Nanobody design against a clostridial ubiquitin-like domain-containing protein

The target is a ubiquitin-like domain-containing protein from Clostridia, possibly a single domain of it.

Target sequence: METIIVELFVPATSSTFDFQLPSTGRVCDIVNEIIRILEATQQNLQFDKELPVLCDLEHGRSLNPAAFIAQTGIHDGSRLMLI

Starting nanobody, numbered sequentially along the chain: EVQLVESGGGLVQAGDSLRLSCTASGRTSSIGAAAWFRQAPGKEREFVSVINSADGKTDYADSVRGRFSISADSAKNTVYLQMNSLKPEDTAVYYCAVTYLYLVGLLGDEKSYHHWGQGTQVTVSS

Predicted complex (target, then binder):
Amino acid sequence: METIIVELFVPATSSTFDFQLPSTGRVCDIVNEIIRILEATQQNLQFDKELPVLCDLEHGRSLNPAAFIAQTGIHDGSRLMLI
Amino acid sequence: EVQLVESGGGLVQAGDSLRLSCTASGRTSSIGAAAWFRQAPGKEREFVSVINSADGKTDYADSVRGRFSISADSAKNTVYLQMNSLKPEDTAVYYCAVTYLYLVGLLGDEKSYHHWGQGTQVTVSS
């Protein structure tokens, strides 16, 4: 099983986090799990109920929430942003 | 949704061994890590051991290092905890937990896990 470790910048925290992500599944599901972890582990962090956008900083584009992660071009070492 | 069932608990004497099993069903692909936690009566749940699914690396709480061993059988969707040289202070309910993704460095934190089994009791008598 291959893992993907990414650098995730979260402007709401002014911080960058290293996340291990699954290589399968949909972007929207991955974002929801990221939000749950960040809200549980980071003080005073709360996202609105609207799904934040996951952006690929290397290619300057947002990821389609309905796409499968395997089809997005995200790889080990990708730089992402969650807004 | 993944469902986790622990088994293998029981009553044993100090010095004995037990092997716990945690079998996953449902959404089992792409599990990133599996861990064991335990909760003794009147205490907070504490980390016991973790296995990283990608590279097979393991880690242990200091209190069990050298006595417990975590392993996985991916063909059976099962994670094991081999507990040797059991002591009365190992008495607890043991919980299996999994996560599909995690913050690097926080696999020992129970907040990294969103999916938990119901637990299996281990009682070690003197």

All structures and effects on binding described here come from computed predictions, not from experiments.

Round 1 puts asparagine in place of Ser30 and valine in place of Ile31, both in the binder's CDR1. Predicted affinity falls sharply relative to the starting design. Ser30 hydrogen-bonds to target Thr24, while Ile31 only grazes target Met1. The variant cannot be placed reliably on the target, and the two edits cannot be judged separately.

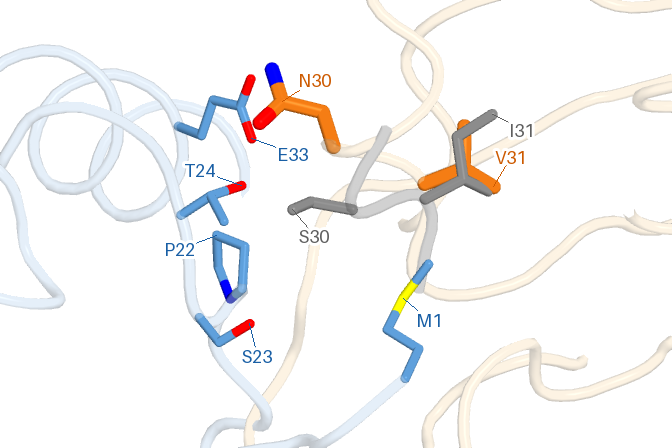
Asn30 and Val31 overlaid on the earlier pose near target Met1 and Thr24, with old side chains gray, new ones orange and target residues blue. Each close-up shows one of several predicted models, with close polar atoms joined by dashes; only those that persist from model to model count as bonds in the text.

Round 2 puts glutamine in place of Tyr102, in CDR3. The model predicts a much weaker interface, with no dependable pose. Tyr102 packs against target Gln20, and their backbones share a hydrogen bond. Glutamine has the same backbone groups, so the loss probably stems from the side chain.

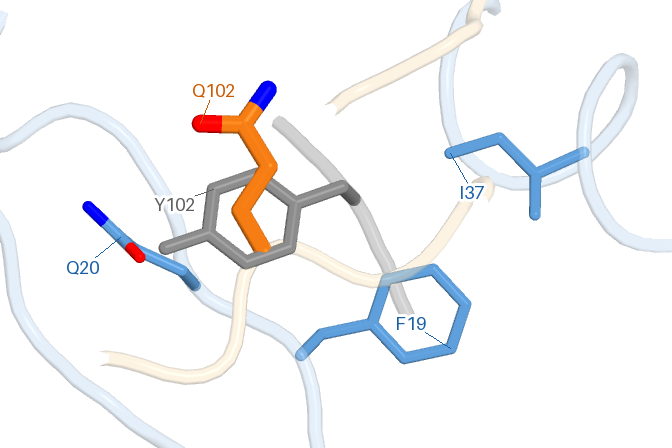
Gln102 with target Phe19, Gln20 and Ile37.

Round 3 has phenylalanine in place of Ser30 and histidine in place of Val104. The binder is expected to hold on far more loosely than the best design so far. Phenylalanine lacks serine's hydroxyl for bonding to target Thr24. Histidine puts a polar ring where valine packs on, and pairs backbones with, target Asp18. Either could explain why the pose becomes uncertain.

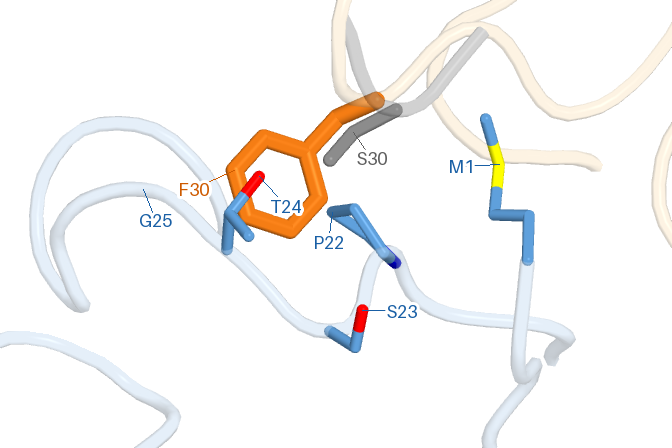
Phe30 overlaid on the earlier pose near target Pro22, Ser23 and Thr24.

Round 4 tests serine in place of Tyr102. The variant has greatly reduced predicted affinity and no clear docking position. Serine is probably too small and polar to replace the ring's packing on target Gln20.

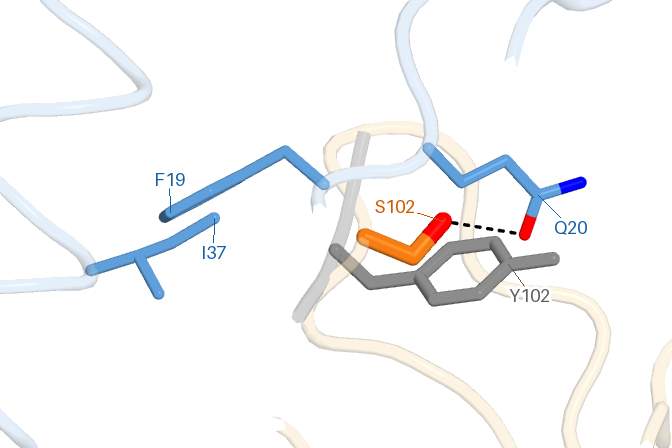
Ser102 with target Phe19, Gln20 and Ile37.

Round 5 tests arginine in place of Tyr102. Against the best design so far, computed binding is far worse, and the pose is again unresolved. Arginine has length to spare, so its failure alongside glutamine and serine suggests that the contact with target Gln20 needs nonpolar bulk.

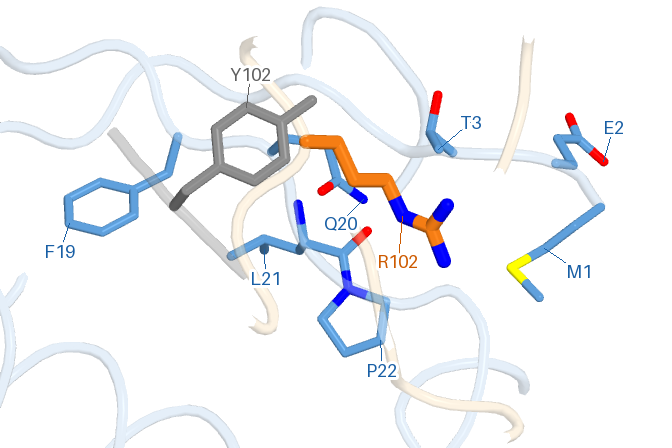
Arg102 overlaid on the earlier pose near target Phe19, Gln20 and Leu21.

Round 6 puts asparagine in place of Leu103. The edit severely compromises predicted affinity, leaving no trustworthy pose. Leu103 sits against the target's Phe17 and Phe19, on a strand, and Ile37, on a helix. A similarly sized amide likely fails because this oily patch offers little to replace its hydrogen bonds with water.

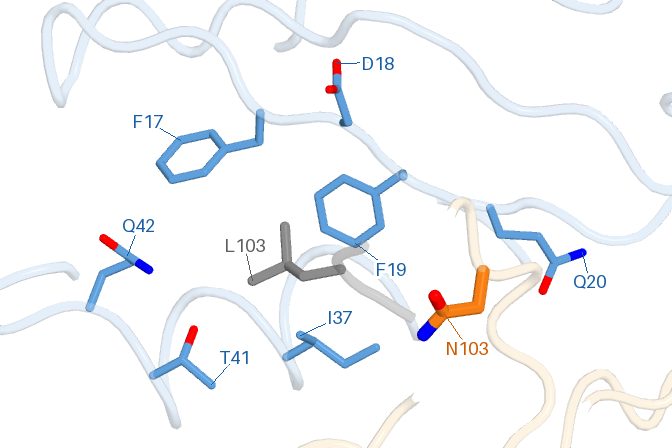
Asn103 overlaid on the earlier pose near target Phe17, Phe19 and Ile37.

Round 7 combines phenylalanine in place of Tyr100 with leucine in place of Tyr102. Predicted affinity decreases relative to the best design so far. The pair removes a hydroxyl from a residue that only brushes target Gln20 and Pro22, and the ring from one that packs on Gln20. The resulting pose is too uncertain to show which matters.

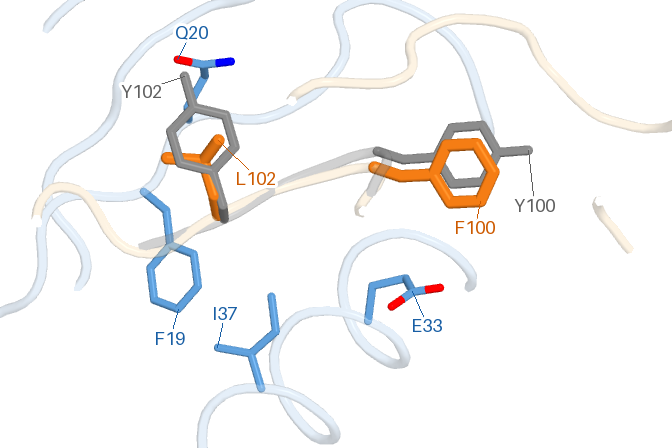
Phe100 and Leu102 with target Phe19, Gln20, Glu33 and Ile37.

Round 8 has isoleucine in place of Val104 and proline in place of Leu107. The model predicts a greatly weakened interface and settles on no pose. Isoleucine adds a carbon beside target Asp18. Leu107 has no lasting contact with the target, but proline restricts the backbone and could distort CDR3. Neither edit is isolated.

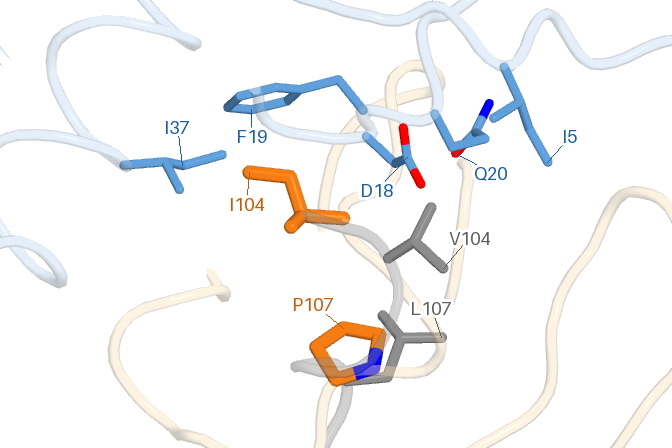
Ile104 and Pro107 overlaid on the earlier pose near target Asp18, Phe19 and Gln20.

Round 9 tests asparagine in place of Ser30 alone. The binder's predicted hold is far looser than that of the best design so far, and its placement is unreliable. This edit would therefore suffice to explain round 1. Asparagine can form hydrogen bonds, but its amide may not suit the geometry at target Thr24.

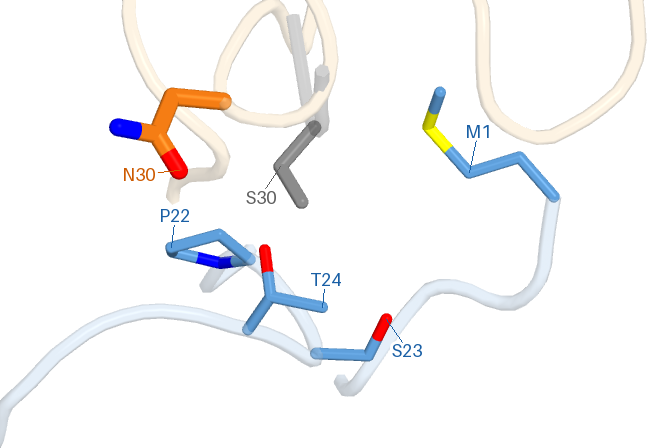
Asn30 overlaid on the earlier pose near target Pro22, Ser23 and Thr24.

Round 10 puts leucine in place of Ser30 and methionine in place of Ile31. This variant has much lower computed affinity and no convincing pose. Leucine's side chain cannot hydrogen-bond to target Thr24, a plausible cause, although methionine near target Met1 may contribute.

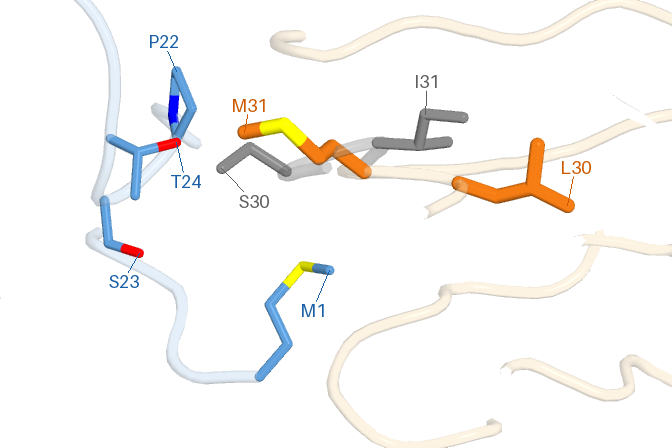
Leu30 and Met31 overlaid on the earlier pose near target Met1 and Thr24.

Round 11 tests leucine in place of Tyr100. Predicted binding is worse than for the best design so far, with the pose in doubt. Tyrosine's faint contacts with target Gln20 and Pro22 do not explain this; it may instead support the shape of CDR3.

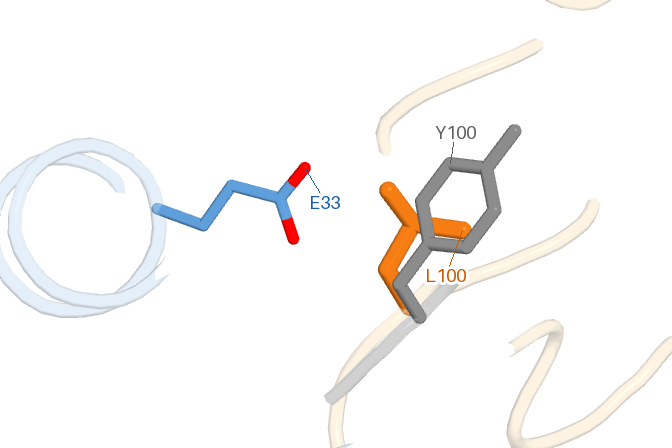
Leu100 overlaid on the earlier pose near target Glu33.

Round 12 puts threonine in place of Ser112, late in CDR3. The edit boosts predicted affinity and is carried forward. Serine has no steady target contact, whereas Thr112 makes a backbone hydrogen bond to Arg36 on the target helix. Binder Lys111 gains one too, and binder Leu103 now reaches target Leu38. Threonine's branched side chain may steady the loop in a shape that fits the helix.

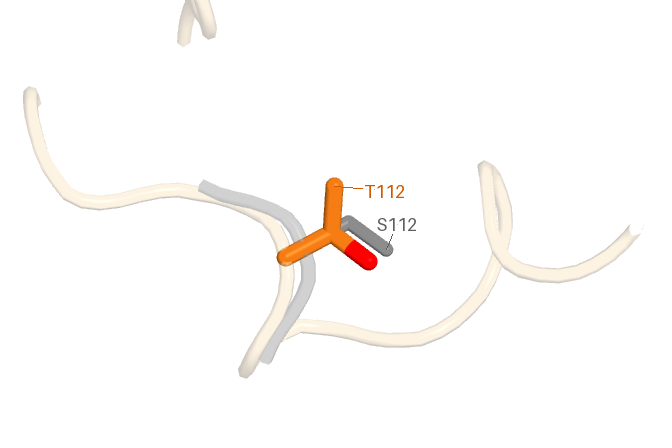
Thr112, with no target residue near enough to be drawn.

Round 13 has glycine in place of Ser29 and glutamine in place of Tyr100. Predicted affinity drops below that of the best design so far. Light contacts with target Met1 and Pro22, respectively, disappear, and the binder sits differently. Such small losses explain little, though either edit could loosen its loop.

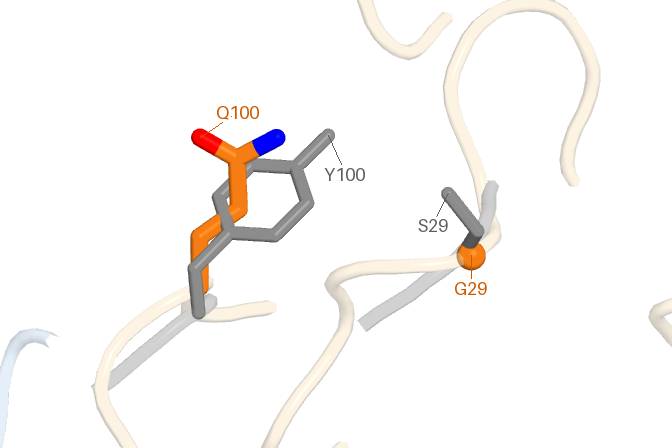
Gly29 and Gln100, with the old binder overlaid on the new pose and no target residue near enough to be drawn.

Round 14 combines isoleucine in place of Tyr102 with aspartate in place of His114. The model predicts a stronger interface, and both edits are kept. Ile102 retains the packing and backbone bond with target Gln20, though it loses a second hydrogen bond that tyrosine makes there in the round 12 design. Binder Leu103 also loses touch with target Leu38. Asp114 packs on target Arg36, as histidine does, and adds a salt bridge to it, despite the like charge of target Glu33 nearby. The bridge may drive the gain, but neither edit is tested alone.

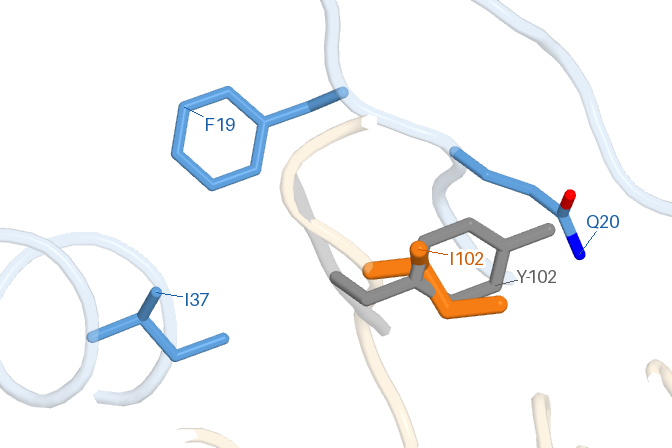
Ile102 with target Phe19, Gln20 and Ile37.

Round 15 puts serine in place of Ile102 and asparagine in place of Val104. The binder is expected to grip far more loosely than the best design so far, and no firm pose emerges. Polar side chains replace the branched, nonpolar ones that pack on target Gln20 and Asp18. The result agrees with round 4, but leaves asparagine's share unknown.

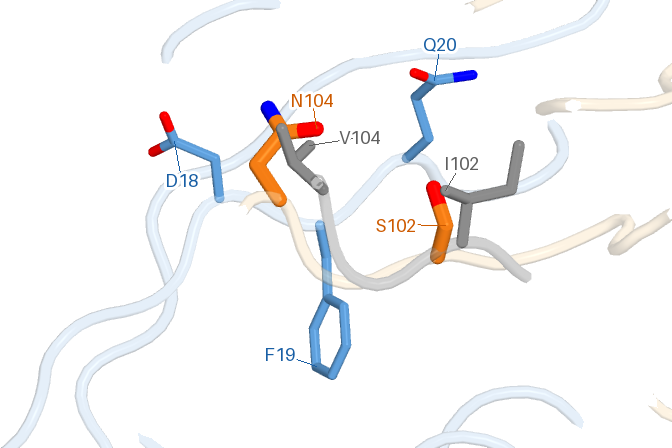
Ser102 and Asn104 with target Asp18, Phe19 and Gln20.

Round 16 has aspartate in place of Ser30 and valine in place of Leu101. The variant has increased predicted affinity and becomes the best design so far. Asp30 keeps the hydrogen bond to target Thr24 and adds packing on target Pro22; its carboxylate may be a better acceptor than the amide of asparagine. Val101 still touches target Leu21 and Glu33 but trades Pro22 and Ile34 for Phe19 and Ile37, staying wedged between strand and helix. Credit belongs to the pair.

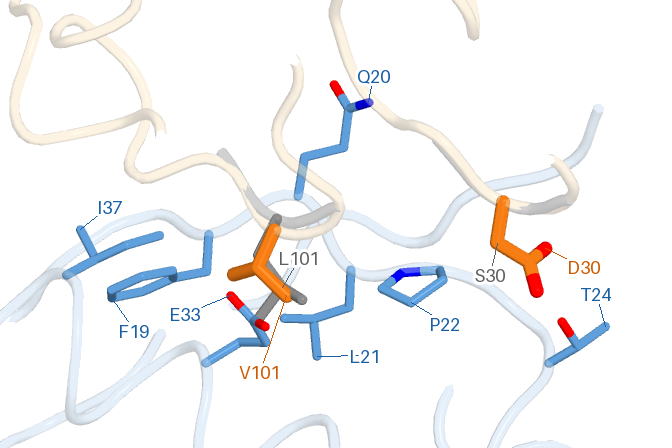
Asp30 and Val101 with target Phe19, Leu21, Pro22, Thr24, Glu33 and Ile37.

Round 17 puts alanine in place of Val104 and alanine in place of Thr112. Computed binding is worse than for the best design so far. Ala104 preserves both the packing and the backbone bond with target Asp18. Ala112 loses the bond to target Arg36 and merely skims target Ile37, while binder Asp30 lets go of target Thr24. This points toward position 112 without isolating it.

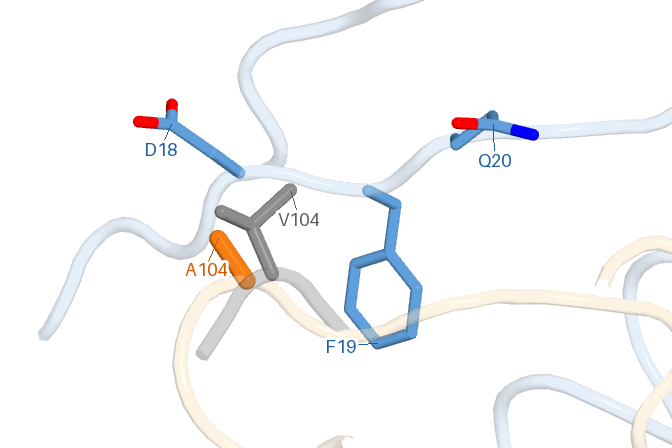
Ala104 with target Asp18, Phe19 and Gln20.

The best design overall comes from round 16 and carries Asp30, Val101, Ile102, Thr112 and Asp114. It is predicted to bind far better than the starting nanobody, with a confidently modelled interface.

Final sequence: EVQLVESGGGLVQAGDSLRLSCTASGRTSDIGAAAWFRQAPGKEREFVSVINSADGKTDYADSVRGRFSISADSAKNTVYLQMNSLKPEDTAVYYCAVTYVILVGLLGDEKTYDHWGQGTQVTVSS

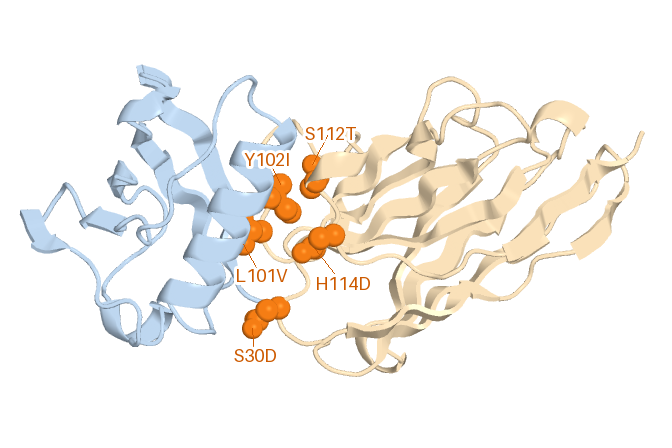
The final complex, with the target pale blue, the binder pale orange and side chains that differ from the start as orange spheres.

The predictions favor a CDR3 that pairs with the target strand while covering the adjacent helix. Binder positions 102 and 104 bond through their backbones to target Gln20 and Asp18, with tyrosine or isoleucine favored at 102 and valine at 104. Aliphatic side chains at 101 and 103 cover the hydrophobic patch of target Phe17, Phe19, Leu21 and Ile37. Target Arg36 is best served by backbone bonds from Lys111 and Thr112 and an acidic residue at 114, and target Thr24 by serine or aspartate at 30. Further contacts, not tested by edits, link binder Asn52, Ala54 and Leu106 to target Gln20, Thr3 and Thr41, respectively.

The predictions disfavor glutamine, serine or arginine at 102, asparagine at 30 or 103, and replacing Tyr100 despite its slight contact. Large hydrophobic residues at 30, substitutions at 104 and proline at 107 also fare poorly, though only as parts of paired edits.